Nanobody variants against a RelE/ParE family toxin

The target was a type II toxin-antitoxin system RelE/ParE family toxin.

Target sequence: MKVDKHYNIKWTETALKSLKRIDKESAIRIINSVEDLSIDPFRYVKKLRGYPLYSLRVGDYRVILAIDVGSRSIIVLYVEYRRRAYRKLR

Starting nanobody, numbered sequentially: QVQLVESGGGLVQAGGSLRLSCAASRSSGIIFAMGWYRQAPGKQRELVADINEDGNTNYADSVKGRFTIARDNAKNTAYLQMNSLKPEDTAVYYCNALVYGGPFRLLWGQGTQVTVSS

Backbone model:
């Protein structure tokens, strides 16, 4: 089923480091969600205002990405825990 | 190419102990997490315990306080210390590992039998 039109996914060292801190089940969910982008990267991502970057939400995490249409590359820059209301009490 | 080698299974009396080992036989990739699952006859495979590179652990409720997972990052090896074993712990135990070598791979061992007799 997969064809030559798929985007190549590359994980930066920073992104790999951020995954190492995440529990195994969540890390697998994040990886699978990122890999699903290879077929149609723009289906599930949001463009970040003011930056040439995108985000993908996976549960309580978001994945920050660069997408280069010309080279058909997705570069995973880092993964972060999404902020919650209680973290903004100050 | 990473391969997982499991060891330490066997037959043990209820109340006894076993220690399972799972070693990555080659270390050409980054091993993010390792874990143990088990499957008894007629049941679905279930999580027993897992551990990430930072030592963060997760356990099934049925094994908490009896089983301990540990990891030796230098040897790319995970250990499952199983104490106070019960006949209900009888199963094939599978190791897995989340590995990055360019693409990510979730690798599985072939399994080791643990049998707990009353």
């Amino acid at each position: 089923m997969k064809v030559d039109k798929h985007y190549n996914i590359k994980w930066t060292e920073t992104a790999l480091k951020s995954l190492k801190r995440i529990d195994k089940e969540s890390a697998i969910r994040i990886i699978n969600s990122v890999e699903d982008l290879s077929i149609d990267p723009f289906r599930y991502v949001k463009k970040l205002r003011g930056y040439p970057l995108y985000s993908l939400r996976v549960g309580d995490y978001r994945v920050i990405l660069a997408i280069d249409v010309g080279s058909r590359s997705i570069i995973v820059l880092y993964v972060e825990y999404r902020r919650r209301a209680y973290r903004k009490l100050r | 190419q990473v391969q997982l080698v499991e060891s330490g299974g066997g037959l043990v009396q209820a109340g006894g102990s076993l220690r399972l080992s799972c070693a990555a036989s080659r270390s050409s990739g980054i091993i993010f997490a390792m874990g143990w699952y088990r499957q008894a006859p007629g049941k679905q495979r279930e999580l027993v315990a897992d551990i990430n590179e930072d030592g963060n652990t997760n356990y099934a409720d049925s094994v908490k306080g009896r089983f301990t997972i540990a990891r030796d990052n230098a040897k790319n090896t995970a250990y499952l210390q199983m104490n106070s074993l019960k006949p209900e712990d009888t199963a094939v135990y599978y190791c897995n590992a989340l590995v990055y070598g360019g693409p990510f791979r979730l690798l599985w061992g072939q399994g080791t039998q643990v049998t707990v007799s009353s």

No experiments were used; all structures and binding effects are computational predictions.

After F32V, in CDR1, the binder was predicted to bind more loosely. Neither the starting design nor this variant had a reliable position on the target, so no contact could explain the effect of the smaller side chain.

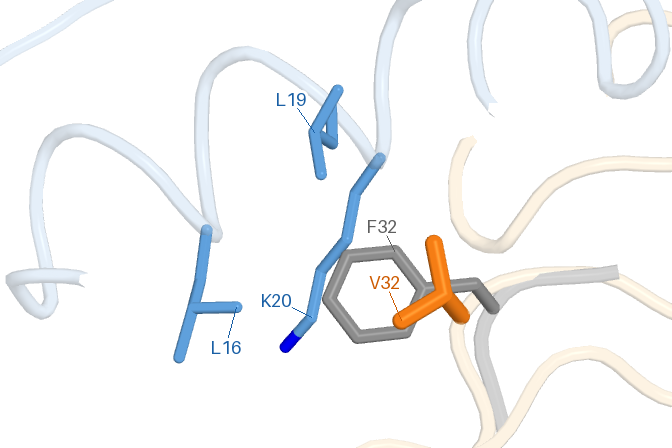
F32V with target L16, L19 and K20, showing the old side chain in gray, the new one in orange and target residues in blue. Each close-up shows one of several predicted models, with close polar atoms joined by dashes; some don't hold up in repeat predictions, and the text doesn't count them.

The predicted affinity for F104I, in CDR3, marked a decline from the starting design. A branched aliphatic side chain in place of the ring left the binding mode unresolved.

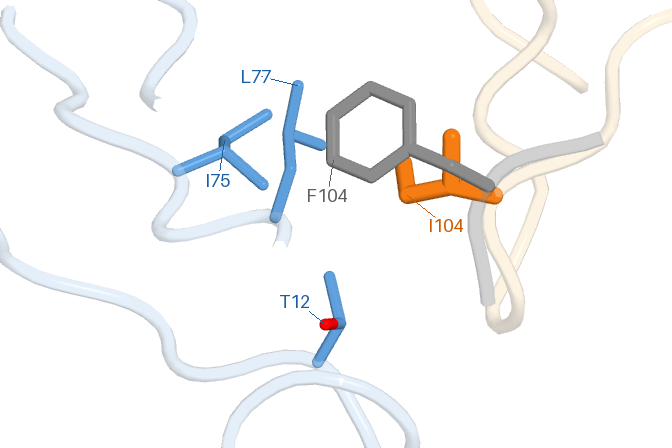
F104I with target T12, I75 and L77, the old binder overlaid on the new pose.

Modelled binding of the target after F104L deteriorated. Leucine, like isoleucine, kept the position hydrophobic but gave no dependable contacts to interpret.

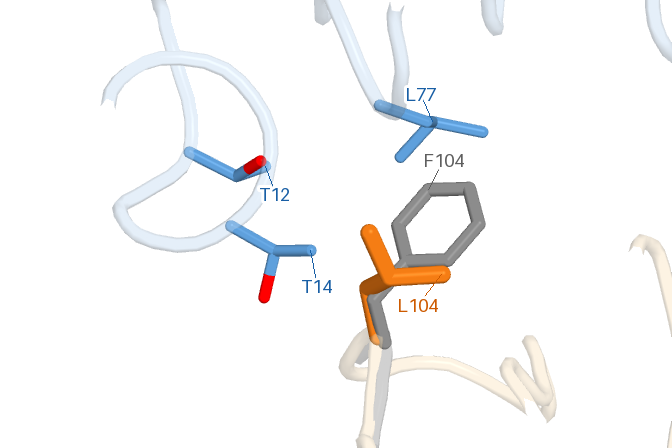
F104L with target T12, T14 and L77, the old binder overlaid on the new pose.

After D50E in CDR2 and N96L in CDR3, the binder was expected to bind less tightly. One replacement lengthened an acid and the other removed a polar amide. The complex remained uncertain, and their effects could not be separated.

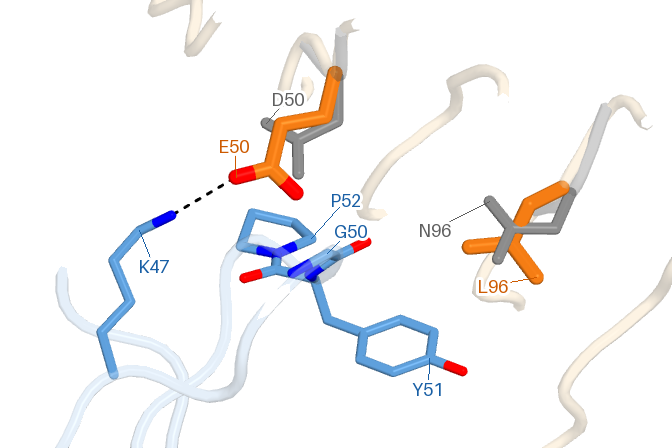
D50E and N96L with target K47, G50, Y51 and P52, the old binder overlaid on the new pose.

For D54E, in CDR2, the predicted affinity was an improvement over the starting design. The binder now had a well-defined position, with E54 lying against target K20 and R21. The extra methylene may have helped the acid reach these long, basic side chains, although no salt bridge was seen. This variant became the best design so far.

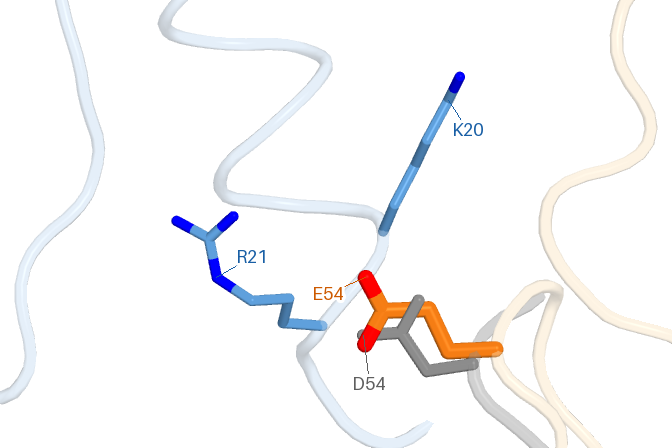
D54E with target K20 and R21.

Computed binding after Y100I, in CDR3, deteriorated sharply. Y100 had rested against target W11 and L16, whereas the variant had no reliable placement. The broad aromatic ring probably covered this hydrophobic surface in a way that isoleucine could not.

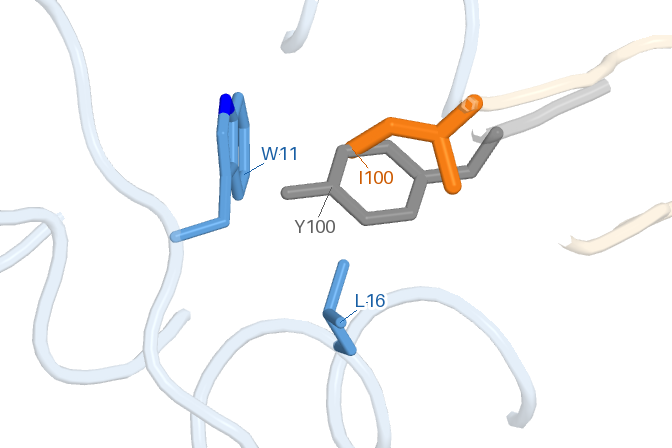
Y100I with target W11 and L16.

After D50N, the binder was predicted to bind more loosely. D50 had lain against target K24 and close to the like-charged target E25. Neutralizing it should have eased that repulsion, yet the binding mode became uncertain. A negative charge beside the lysine may have been worth more than the repulsion cost.

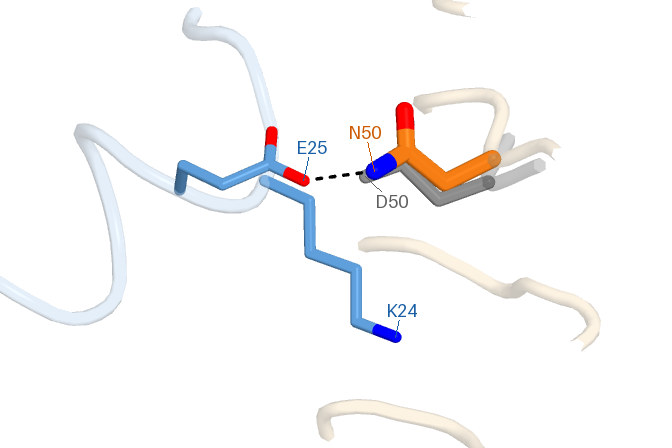
D50N with target K24 and E25.

The affinity computed for N52E, in CDR2, showed a steep decline from the best design so far. N52 had hydrogen-bonded to the target backbone at K20 and I22, and the variant could not be placed with confidence. Glutamate is longer and cannot donate hydrogen bonds, which may have made it a poor partner for that backbone.

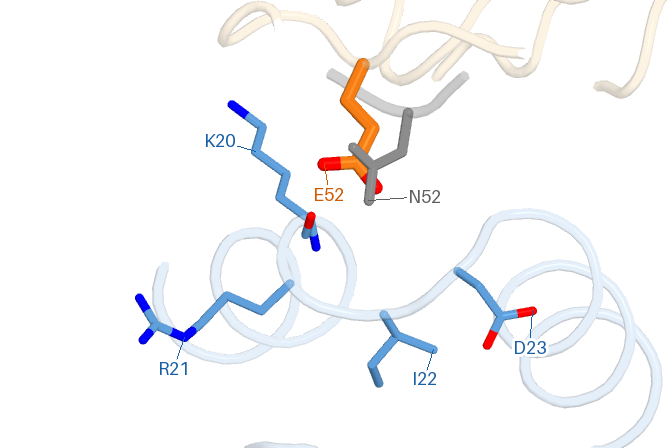
N52E with target K20, R21, I22 and D23.

Predicted binding after N52W also deteriorated greatly, again leaving no trustworthy complex. The bulky indole was unlikely to reproduce the backbone hydrogen bonds of a small amide. With the glutamate result, this suggested that the site was selective for both size and bonding geometry.

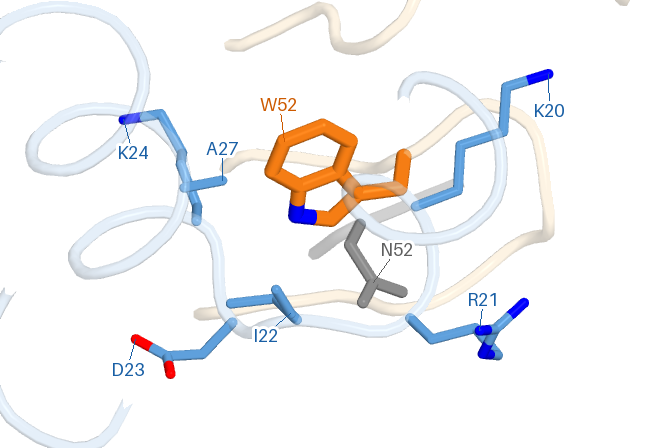
N52W with target K20 through K24 and A27.

After F104P, the binder was expected to bind far more loosely. In the best design so far, F104 sat against target W11, L16, L19 and I31, a hydrophobic patch formed by strand and helix residues. The variant had no settled position. Proline offers much less surface and restricts the backbone, so it may have both uncovered the patch and distorted CDR3.

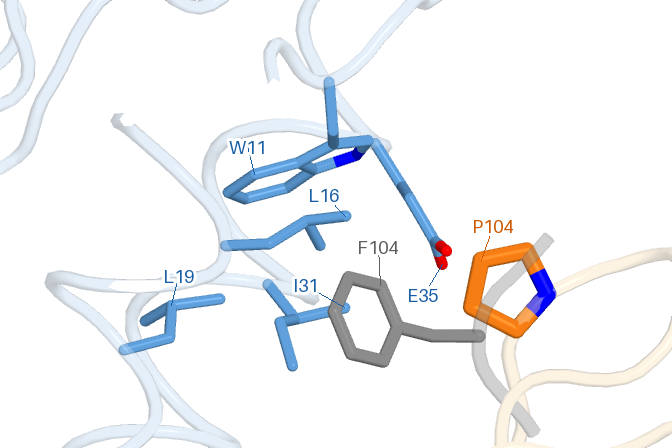
F104P with target W11, L16, L19, I31 and E35, the variant overlaid on the earlier pose.

For N52S with E54Q, predicted affinity fell well below that of the best design so far, and the binding mode was unresolved. Serine may have been too short to bond to the target backbone at K20 and I22, while glutamine removed the negative charge beside target K20 and R21. Either could have been responsible.

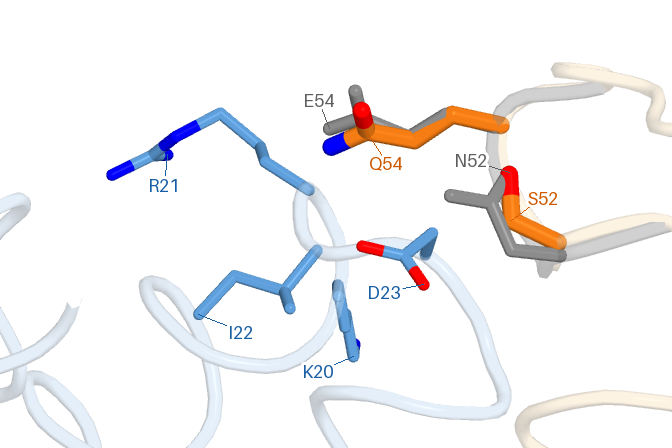
N52S and E54Q with target K20, R21, I22 and D23, the variant overlaid on the earlier pose.

Modelled binding after Y100R deteriorated markedly. A flexible, charged side chain took the place of the ring on target W11 and L16, and no reliable complex remained. Since isoleucine had also fared poorly, neither length nor hydrophobicity alone appeared to substitute for tyrosine.

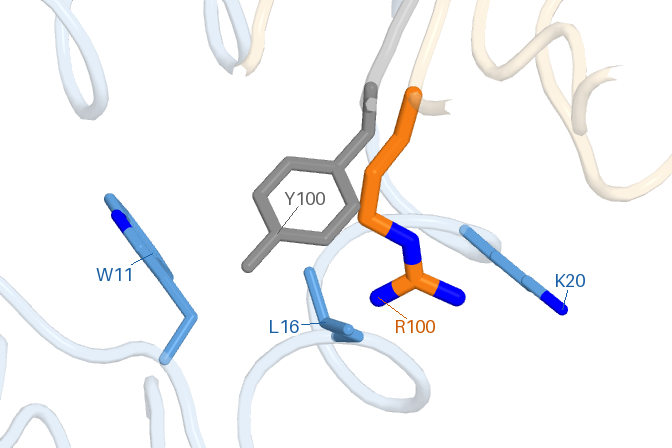
Y100R with target W11, L16 and K20, the variant overlaid on the earlier pose.

After F32K and the CDR3 replacement L106I, the binder was predicted to bind much less tightly. F32 had covered target L16, L19 and K20, and L106 had touched target I28; the variant's position was uncertain. A positive charge among leucines and beside another lysine was plausibly unfavorable, but the altered branching at position 106 could also have contributed.

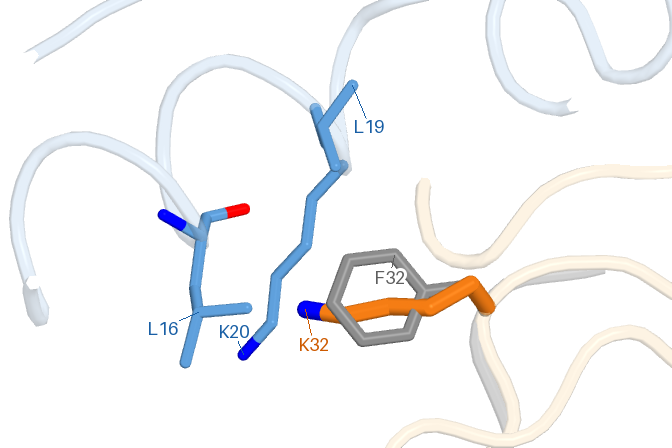
F32K with target L16, L19 and K20, the variant overlaid on the earlier pose.

The expected affinity for F32N with N96R represented a large decline, with no dependable binding mode. Asparagine put a small polar group where F32 had met the target leucines. N96 had hydrogen-bonded to target K24, which an arginine might instead repel. The pairing left the share of each unknown.

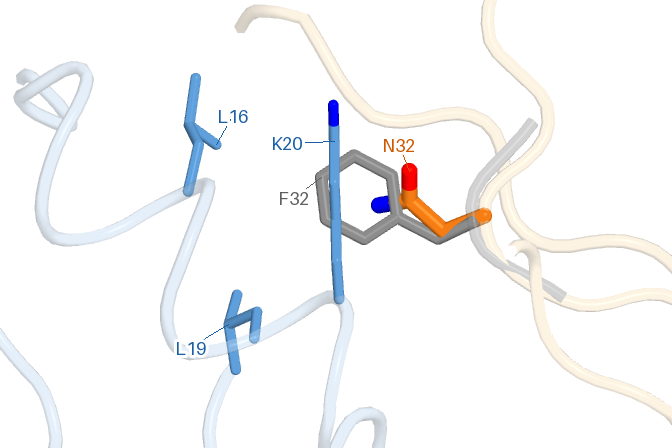
F32N with target L16, L19 and K20, the variant overlaid on the earlier pose.

Predicted binding after N56R, in CDR2, improved. N56 had only grazed target R21, whereas R56 lay against target D23, plausibly helped by its greater reach and opposite charge. Elsewhere, binder framework residue Y37 lost a hydrogen bond to target E25, and binder D50 was no longer close to that acid, so reduced repulsion may have contributed. This variant, carrying D54E and N56R, became the best design so far.

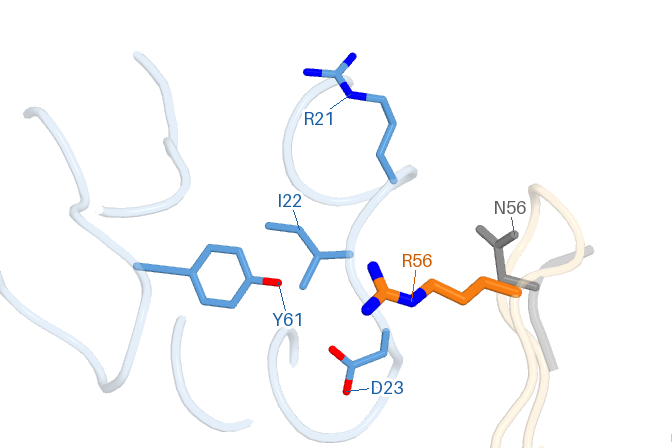
N56R with target R21, I22, D23 and Y61.

After F32V and the CDR2 replacement E53Y, the binder was predicted to bind far more loosely. The pair removed the ring on target L16, L19 and K20, along with the salt bridge that E53 had made while lying against that same lysine. The variant could not be reliably positioned, and neither replacement could be singled out.

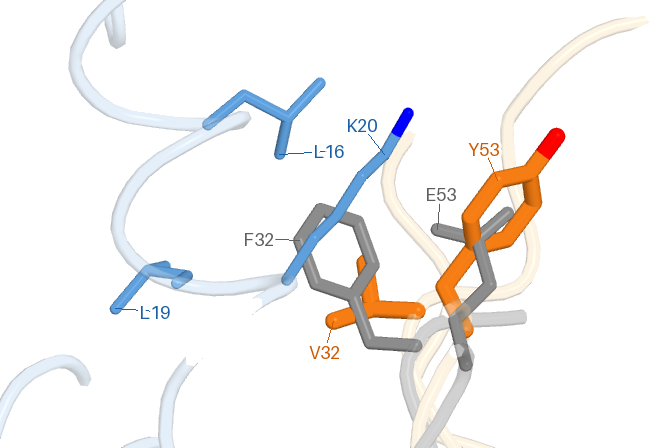
F32V and E53Y with target L16, L19 and K20.

For F32V alone, computed affinity declined from the best design so far. This time the complex stayed well defined. V32 still touched target L19 and K20 but no longer reached L16, and binder E54 lost its contact with target K20. Valine thus appeared too small to cover the surface that phenylalanine had spanned.

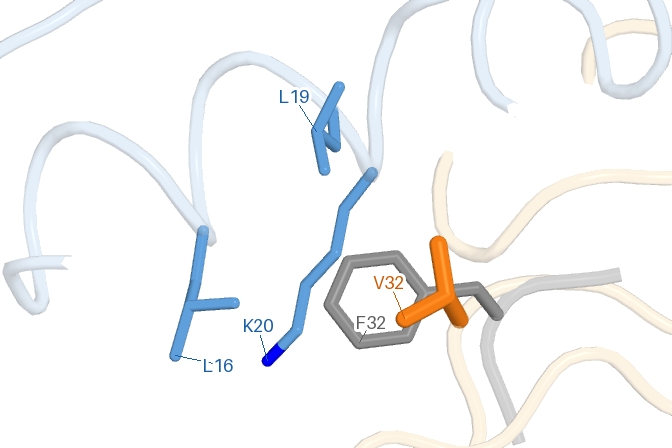
F32V with target L16, L19 and K20.

Modelled binding after S28D, in CDR1, together with E53Y improved greatly, and both were kept. Position 28 made no consistent target contact as either serine or aspartate. Y53 gave up the salt bridge but stayed against target K20, where its ring may have covered the lysine's aliphatic stem. That made tyrosine a plausible source of the gain, but neither replacement was tested alone, and E53Y had fared poorly when paired with F32V.

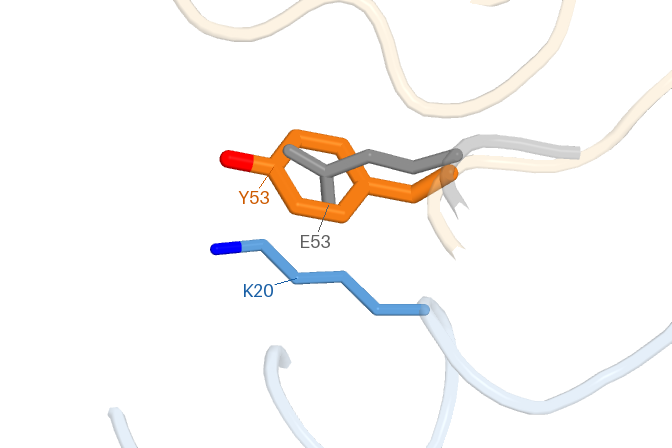
E53Y with target K20.

This variant was the best design overall. It carried S28D, E53Y, D54E and N56R, had a confidently modelled interface, and was predicted to bind far better than the starting nanobody.

Final sequence: QVQLVESGGGLVQAGGSLRLSCAASRSDGIIFAMGWYRQAPGKQRELVADINYEGRTNYADSVKGRFTIARDNAKNTAYLQMNSLKPEDTAVYYCNALVYGGPFRLLWGQGTQVTVSS

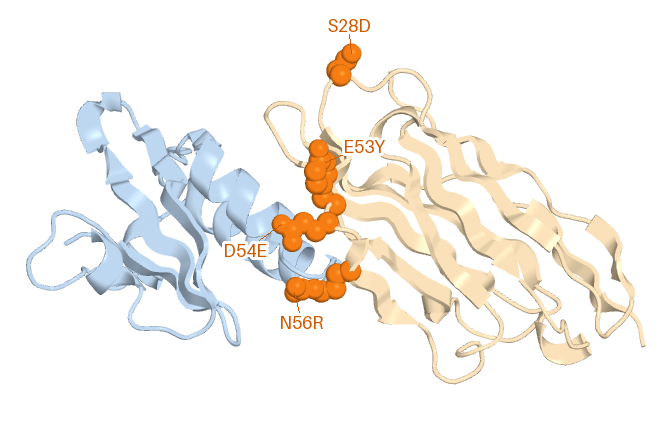
The final complex, with the target in pale blue, the binder in pale orange and side chains that differ from the start as orange spheres.

Overall, the predictions favored aromatic side chains over the target's hydrophobic surface: binder F32 on L16, L19 and K20, Y100 on W11 and L16, and F104 on W11, L16, L19 and I31. Binder L98 and L106 extended this cover to target I28, and A33 lay against target K24, although none of these three was varied alone.

Along the neighboring polar stretch, the predictions favored a small amide at binder position 52 to bond to the target backbone at K20 and I22. They preferred glutamate at 54, beside target K20 and R21, and arginine at 56, which in the final design hydrogen-bonded to the backbone of target R21. Target K24 was met by binder D50 and by hydrogen bonds from binder Y37 and N96. Tyrosine at 53, against target K20, was favored in the design that also had D28 and retained F32.

The changes to avoid, according to the predictions, were smaller or nonaromatic side chains at binder positions 32, 100 and 104, a charged or bulky residue at 52, and neutralization of D50.